User: The target is a bacterial anaerobic benzoate catabolism transcriptional regulator.

Target sequence: MSVLIKKNVQIIERNGKPEYAVLPYDDYIALTGYDNGQTVPHEVVEMMVVDDMSIIKAWRKYLGLTQKNVAAKAGISQSALAQIERAGQNPHRNTLVKLAKAMNLQLEQLDLEEN

Starting nanobody, numbered sequentially: QVQLVESGGGLVQAGGSLRLSCAASGAFLNAEYMTWFRQAPGKEREFVAAVYTLDGSTTYLPSVKGRFTISRDNAKNTVYLQMSSLKPEDTAVYYCGGLERSGGGSGRIRRYWGQGTQVTVSS

Modelled complex:
């Protein structure tokens, strides 16, 4: 028997009683609040959705970093970062690599696929 | 490949009502948020409403709160925007959107947009 909040949860029963739940690791991290440093926090996602921020701006704000310092670490001008941070932008992968390093993130934490 | 298709737009008089629909094709079952945005000509896109899949909670643009209702029908893989007390300033192309996480904790954020449906509110 499965009780689903999401389709990816499986309940393993023993003697007709639920005993274990099996779920994707990332769902476990999201539900428990455990942060291994490899996920995108819900707060960042909320800024993207509700405040219509780019993933780059949302992360920078979440981390409490200034445009000036991130741009300097990434080797780009502050005005270039401001343009990159506009919603709907799709910066080059090389730029994402520089920004991830500047913010101490993994590239996958900044990488957005958009149709 | 997930596609979002909006329908239900049209011309309506001020004070009227419309119900927009957004049907997802493909296996779009893990969206963390389903959203509506709108964009009037010459303006930036504007957040209208979101529903959070985990608990069903909703968030609205303040100017539409109380007039618009977002809802989701998981069985039909469809999200709706019920619009009432429409005003000329609600005139825009309305876009359905979704945000999901692709597999694993190291997975990319994926964002999908529909092609939009025109809503025109005459005064």
């Amino acid at each position: 028997m499965s009780v689903l909040i999401k389709k990816n949860v499986q309940i393993i029963e023993r003697n007709g009683k639920p005993e274990y739940a099996v779920l994707p690791y990332d769902d476990y991290i999201a539900l428990t609040g455990y942060d291994n440093g490899q996920t995108v926090p819900h707060e960042v996602v909320e800024m993207m959705v509700v405040d219509d921020m780019s993933i780059i701006k949302a992360w920078r704000k979440y981390l409490g970093l200034t445009q000036k310092n991130v741009a300097a670490k990434a080797g780009i001008s502050q005005s270039a970062l401001a343009q990159i941070e506009r919603a709907g932008q799709n910066p080059h992968r090389n730029t994402l690599v520089k920004l991830a390093k500047a913010m101490n993130l993994q590239l996958e934490q900044l990488d957005l696929e958009e149709n | 490949q997930v596609q979002l298709v909006e329908s239900g737009g049209g011309l309506v008089q001020a004070g009227g009502s419309l119900r927009l629909s957004c049907a997802a094709s493909g296996a779009f079952l893990n969206a963390e948020y389903m959203t509506w945005f709108r964009q009037a000509p010459g303006k930036e896109r504007e957040f209208v409403a979101a529903v959070y899949t985990l608990d069903g909670s909703t968030t609205y643009l303040p100017s539409v709160k109380g007039r618009f209702t977002i809802s989701r029908d998981n069985a039909k893989n469809t999200v709706y925007l019920q619009m009432s007390s429409l005003k000329p300033e609600d005139t825009a192309v309305y876009y359905c959107g979704g945000l999901e996480r692709s597999g694993g904790g190291s997975g990319r954020i994926r964002r999908y947009w529909g092609q939009g449906t025109q809503v025109t509110v005459s005064s």

Model: All structures and outcomes here are computed, so effects on binding are plausible guesses rather than measurements.

User: With the starting nanobody as the reference, what do Y52W, L99N, G104S and R111T do?

Model: This candidate comes out far behind in the prediction. In the binder's CDR3, Leu99 rests against target Val45 and Val49, whereas polar Asn only grazes Val45. Binder Thr111 keeps its backbone bonds but loses arginine's hydrogen bond to target Met48, and the pose shifts. Both losses may contribute.

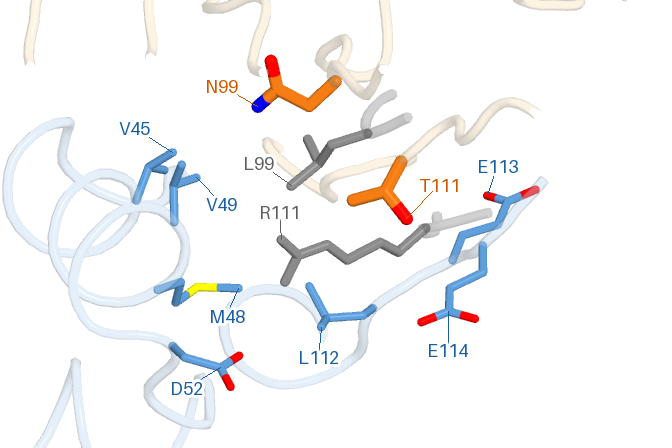
R111T and L99N near target Val45, Met48 and Val49, with old side chains gray, new ones orange and target residues blue. Only one of the repeated predictions is pictured each time, with dashes for its possible hydrogen bonds; the discussion ignores those that don't recur across predictions.

User: What about G103P, G104A and Y112K?

Model: They come out about level, so the reference stays. Neither replacement for glycine holds a target contact, and binder Lys112 lies against target Asn115 as tyrosine does, suggesting tolerant positions.

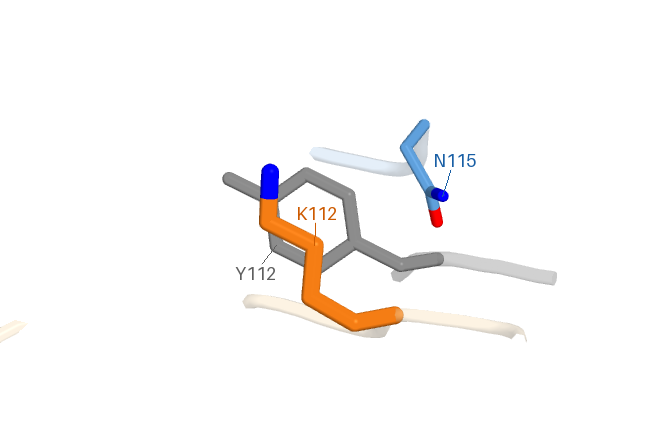
Y112K beside target Asn115.

User: And E32G, L54F, I109R and Y112A?

Model: The prediction puts them behind. Binder position 109 loses target Val40, a hydrophobic partner probably better suited to isoleucine, and removing Glu32 from CDR1 costs a hydrogen bond to target His42. Binder Phe54 reaches target Tyr28 and Tyr34, but the pose moves and salt bridges from binder Arg45 and Arg110 disappear.

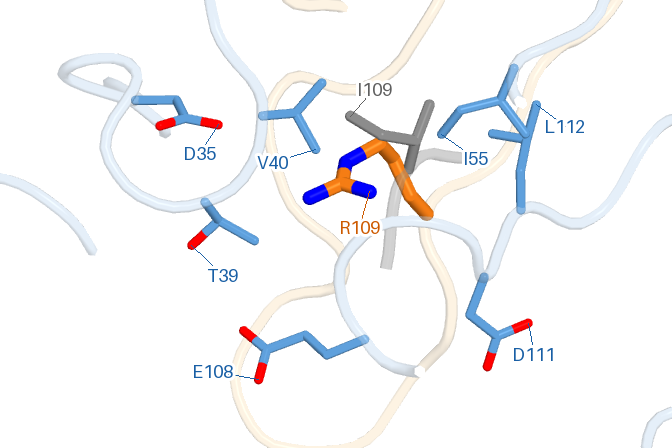
I109R near target Val40, Ile55 and Leu112.

User: How do L29W, G103S, R111K and Y112F fare?

Model: They come out behind. Lysine at binder position 111 trades the hydrogen bond to target Met48 for a salt bridge with target Glu114, while framework Trp113 loses its hold on that glutamate. Keeping the positive charge may not be enough.

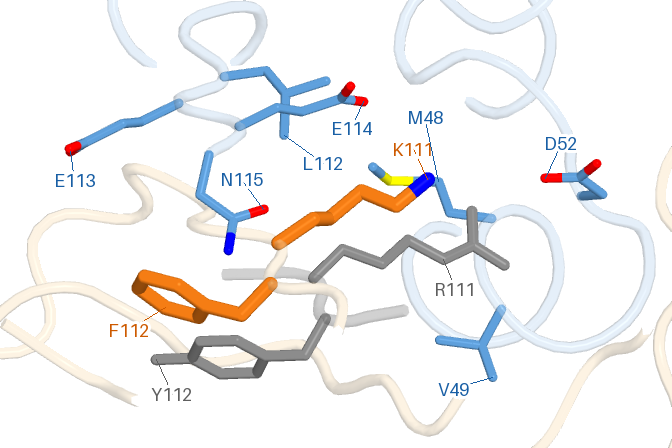
R111K and Y112F near target Met48, Glu114 and Asn115.

User: What happens with N30D, Y52D, L99K and R110I?

Model: The candidate falls far behind, with no reliable placement from which to read new contacts. Plausibly, binder Lys99 puts a charge against the target's valines, while Ile110 cannot replace the binder's salt bridge to target Glu113.

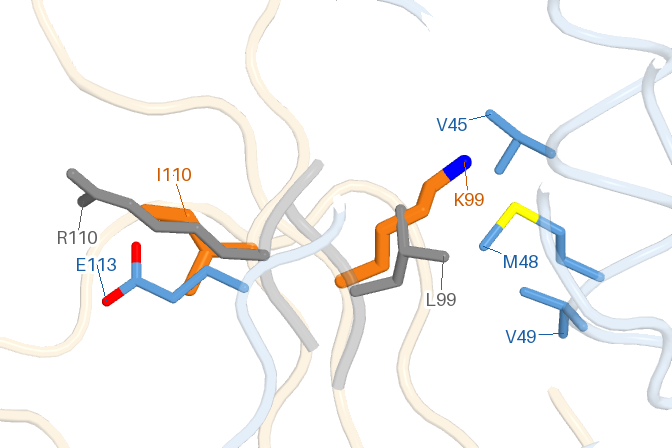
L99K and R110I, laid onto the reference pose, near target Val45, Val49 and Glu113.

User: And G105S, R110F and R111S?

Model: These land far behind, and the binding mode is again uncertain. They remove the two binder arginines that engage target Glu113 and the Met48 backbone, which may leave CDR3 poorly anchored.

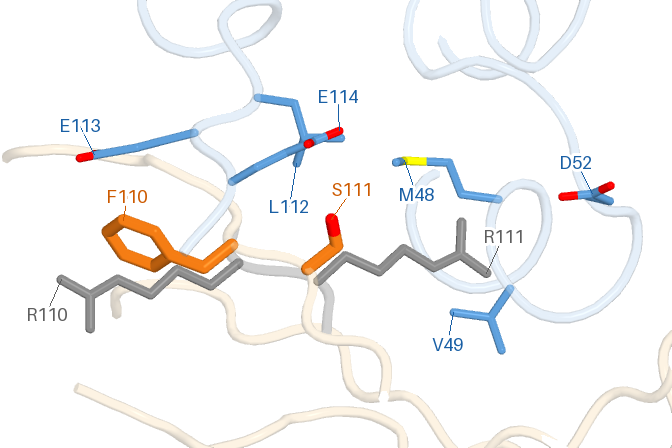
R111S and R110F with target Met48 and Glu113.

User: What of L99S, G103E, G107L and I109V?

Model: They come out far behind in the prediction. Binder Val109 adds target Met48 and Ile55, and binder Leu107 meets target Gln38 and Glu108. However, the binder's small, polar Ser99 only brushes target Val45 and Val49, and uncovering that patch may outweigh the gains.

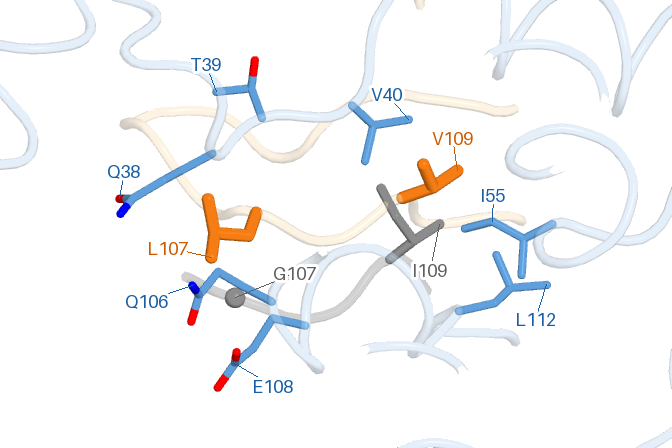
I109V and G107L near target Gln38, Val40, Ile55 and Glu108.

User: How do T59I, G103N and I109Y compare?

Model: They finish roughly even and are not kept. Binder Tyr109 adds target Val45 and a backbone bond to target Asp111, while Ile59 in CDR2 settles against target Val50. The pose shifts and binder Glu32 and Tyr52 leave target His42, so gains and losses may cancel.

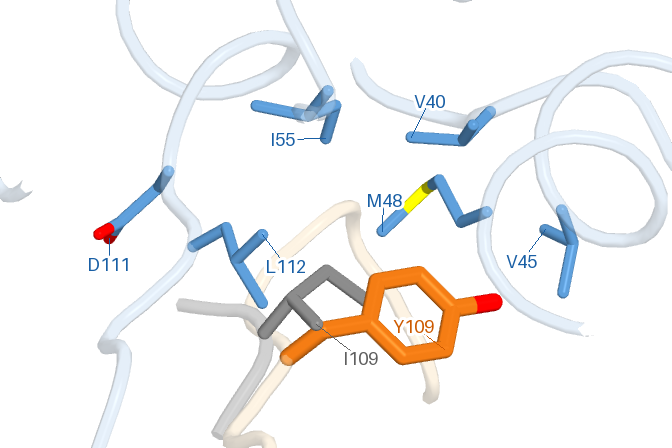
I109Y among target Val40, Val45, Asp111 and Leu112.

User: What do Y33L, A50V, Y52E and I109V give?

Model: This set comes out behind. Binder Tyr33 and Tyr52 both press against target His42; afterward, Leu33 touches only the target's valines and Glu52 offers the histidine a hydrogen bond. Losing the aromatic rings may cost more than binder Val50 gains at target Val49.

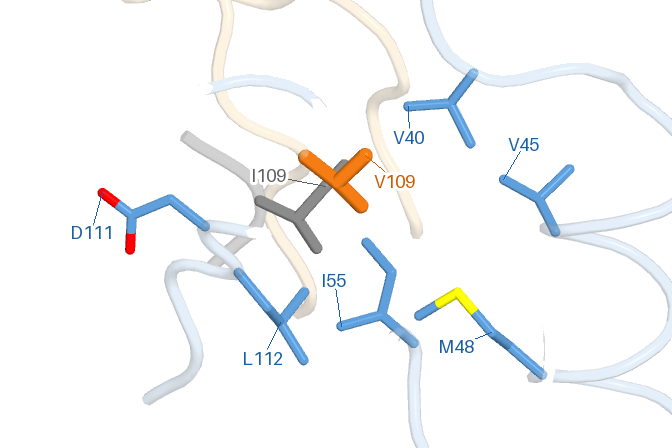
I109V near target Val40, Ile55 and Leu112.

User: And R101Y, G105R, S106Q and R110Y?

Model: The prediction places them behind. Binder Tyr101 reaches target His42 and Val45 but gives up arginine's bond to the target's Val40 backbone. Binder Tyr110 still lies against target Glu113, without the salt bridge. Those polar anchors may matter more than the added contact.

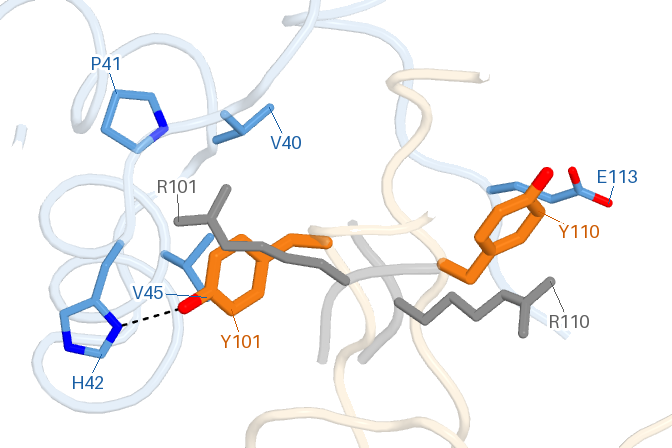
R101Y and R110Y near target Val40, His42 and Glu113.

User: What about L29I, A50P and R110K?

Model: They come out behind. Binder Lys110 stays positive yet loses the salt bridge to target Glu113, perhaps lacking arginine's reach. Binder Pro50 meets target Val49 and Val50, but the pose moves and framework contacts rearrange, so either mutation could be responsible.

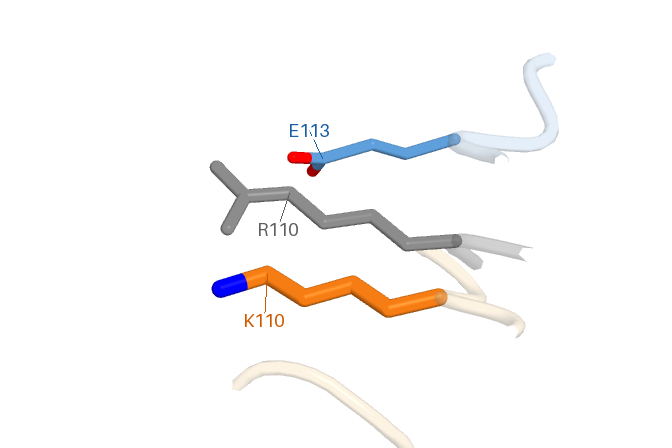
R110K beside target Glu113.

User: How do G105H, R108K and R111K do?

Model: This candidate ends up behind. Binder Arg108 forms salt bridges with target Asp111 and Glu113, whereas lysine bridges only to Asp111. Binder Lys111 again lacks the bond to target Met48. Arginine's broad, branched tip seems to suit both sites better.

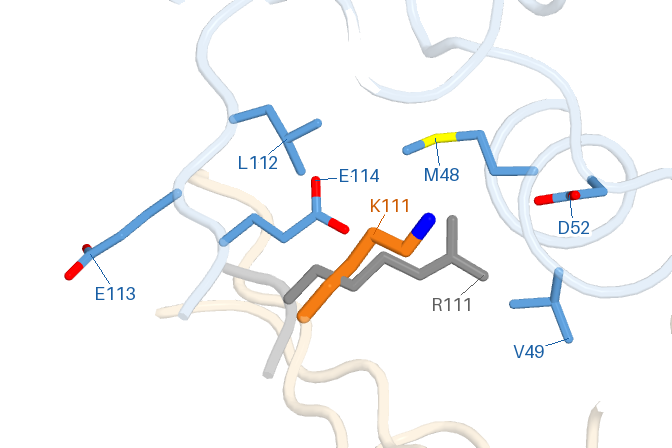
R111K near target Met48, Leu112 and Glu114.

User: And S106P, G107A and I109L?

Model: They come out ahead in the prediction, and all carry into the new reference. Binder Leu109 exchanges target Leu112 for Val45 and Met48, keeping Val40 and the backbone pairing with Glu113. Leucine may fit this hydrophobic surface better. Binder Pro106 and Ala107 make little contact but could stiffen the loop, so the credit cannot be assigned.

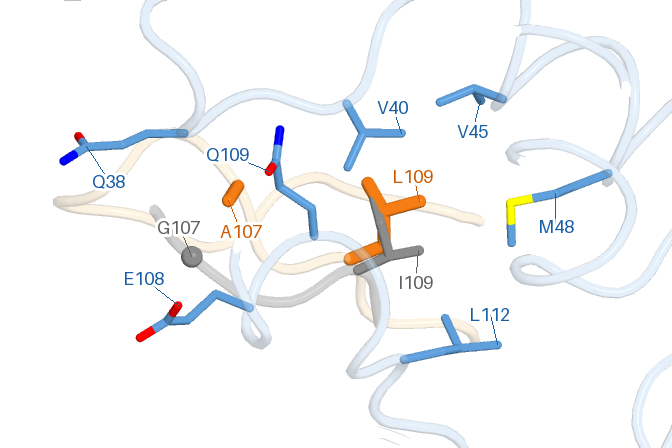
I109L and G107A near target Gln38, Val40, Val45 and Met48.

User: What do Y52W, R101Q and Y112F do to that reference?

Model: They leave the candidate behind. Binder Trp52 still meets target His42, and binder Gln101 keeps the bond to target Val40. Framework Trp113 loses its hydrogen bond to target Glu114, but the contacts otherwise explain little.

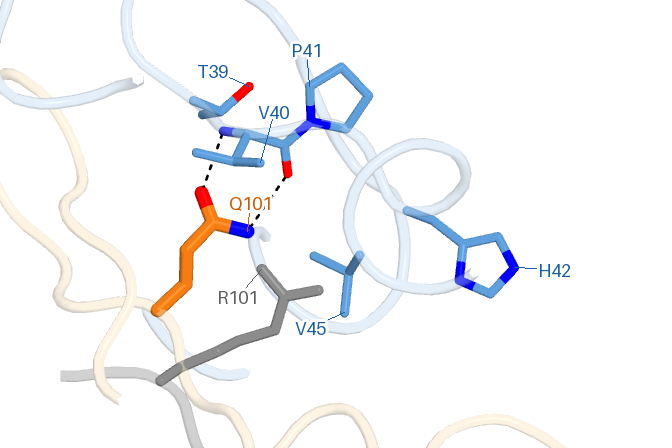
R101Q near target Val40 and His42.

User: What about T53G, L99I, G104D and G105N?

Model: This candidate comes out ahead and becomes the reference. Binder Asn105 gains contact with target Glu108, and binder Glu32 with target Val45. The binder's Ile99 stays hydrophobic, though it keeps only target Val45, dropping Met48 and Val49. Binder Gly53 and Asp104 have no lasting contacts, and no single mutation clearly accounts for the gain.

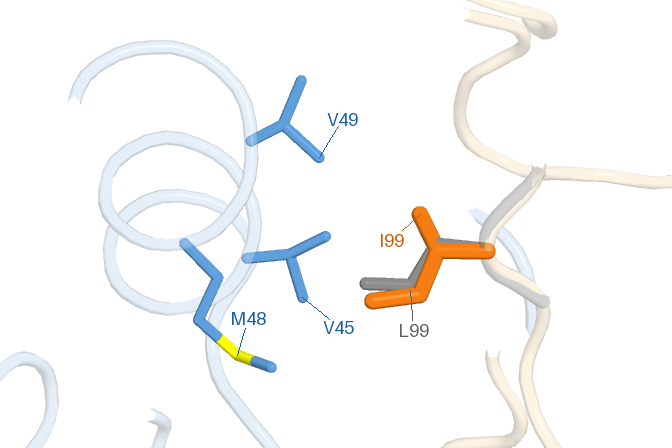
L99I near target Val45, Met48 and Val49, with the old binder laid onto the new pose.

User: How do L29E, R101L, L109R and Y112S fare?

Model: The prediction has them far behind. Binder Leu101 loses the bond to target Val40. Binder Arg109 takes it over but leaves target Met48, and its charge probably suits this hydrophobic spot poorly. The pose shifts, and framework Trp113 releases target Glu114.

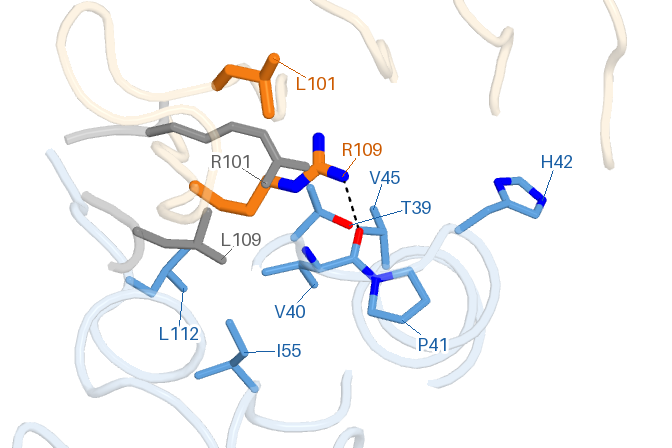
L109R and R101L near target Val40, His42 and Val45.

User: And L29I, T35I, G53E and L109F?

Model: These come out far behind. Binder Phe109 keeps target Val40 and Val45 but loses Met48, and binder Glu32 parts from target His42 and Val45. Ring size alone is a doubtful explanation, since the earlier Tyr109 candidate holds level; the other mutations may contribute.

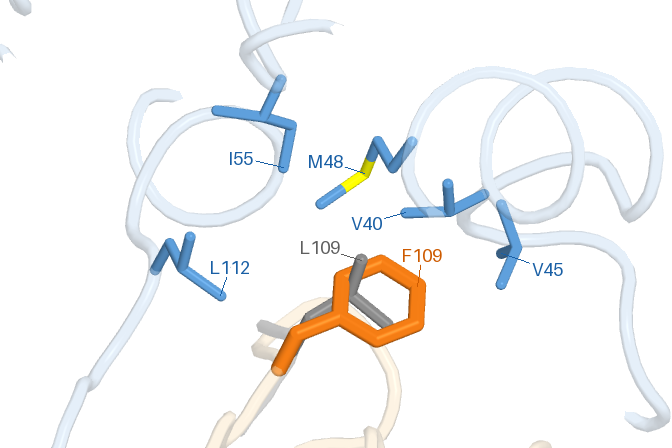
L109F among target Val40, Val45 and Met48.

User: What happens with N30D, L54P, G103P and A107F?

Model: The result is about level, and the reference stands. Binder Phe107 spreads across target Tyr34, Gln38, Glu108 and Gln109, an area alanine at most skims, while binder position 54 loses target Leu31. More contact need not improve predicted binding.

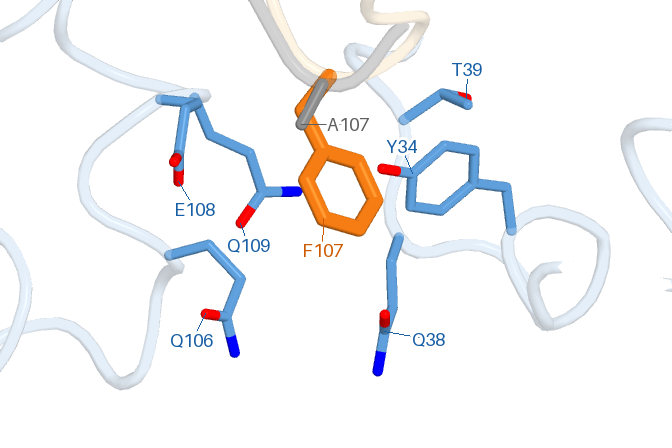
A107F near target Tyr34, Gln38, Glu108 and Gln109.

User: What of E32D, Y52A, I99L and L109I?

Model: They come out far behind in the prediction. Binder positions 99 and 109 regain their starting residues and retain hydrophobic contacts, but the shorter Asp32 and Ala52 no longer reach target His42. That loss is a likely cause, though the reversions may add to it.

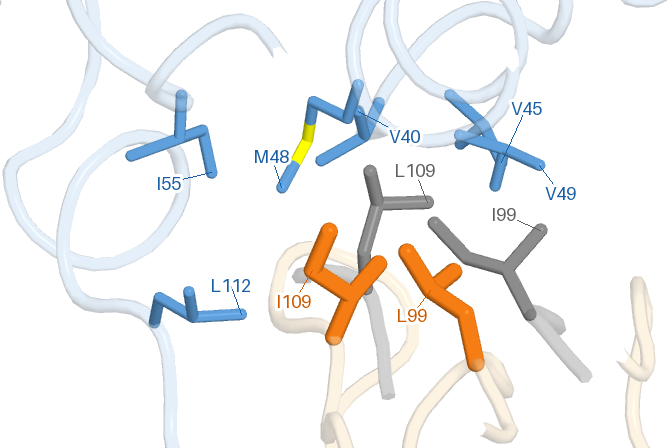
L109I and I99L near target Val40, Val45, Met48 and Val49.

User: Which design is best overall, and what does this target want from a binder?

Model: The best adds T53G, L99I, G104D, G105N, S106P, G107A and I109L to the starting nanobody and comes out ahead of it, with a confidently predicted interface.

Final sequence: QVQLVESGGGLVQAGGSLRLSCAASGAFLNAEYMTWFRQAPGKEREFVAAVYGLDGSTTYLPSVKGRFTISRDNAKNTVYLQMSSLKPEDTAVYYCGGIERSGDNPARLRRYWGQGTQVTVSS

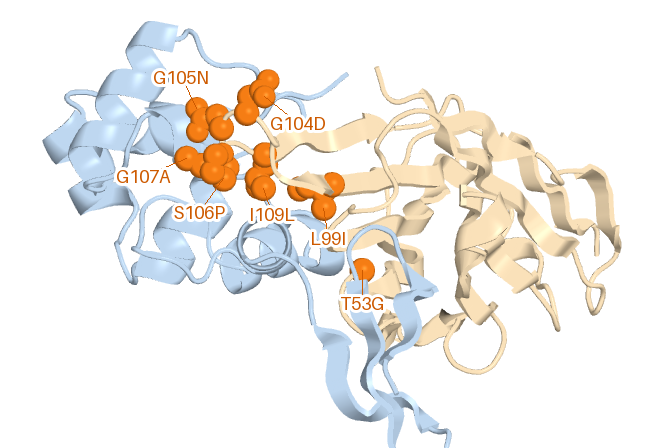
The final complex, with the target pale blue, the binder pale orange and side chains that differ from the start as orange spheres.

Because mutations come in groups, preferences at single positions are inferences. The predictions favor aliphatic side chains over the target's Val40, Val45, Met48 and Val49: leucine at binder position 109, and isoleucine or leucine at 99. Around target His42, they favor the binder's long, hydrogen-bonding Glu32 and aromatic Tyr33 and Tyr52.

Along the target's acidic tail, they favor backbone pairing through binder positions 109 and 111, salt bridges from Arg108 and Arg110, and Trp113 against target Glu114. Arginine is also preferred at binder positions 111 and 101, the latter bonding to the target's Val40 backbone. Framework Phe37 and Arg45 meet target Asp52, and Phe47 covers target Val49 and Val50, though no candidate varies them.

The predictions argue against polar or charged residues at binder position 99, arginine at 109, shorter side chains facing target His42, and replacing the CDR3 arginines, even with lysine. Binder positions 103 to 107 appear to leave the most room for change.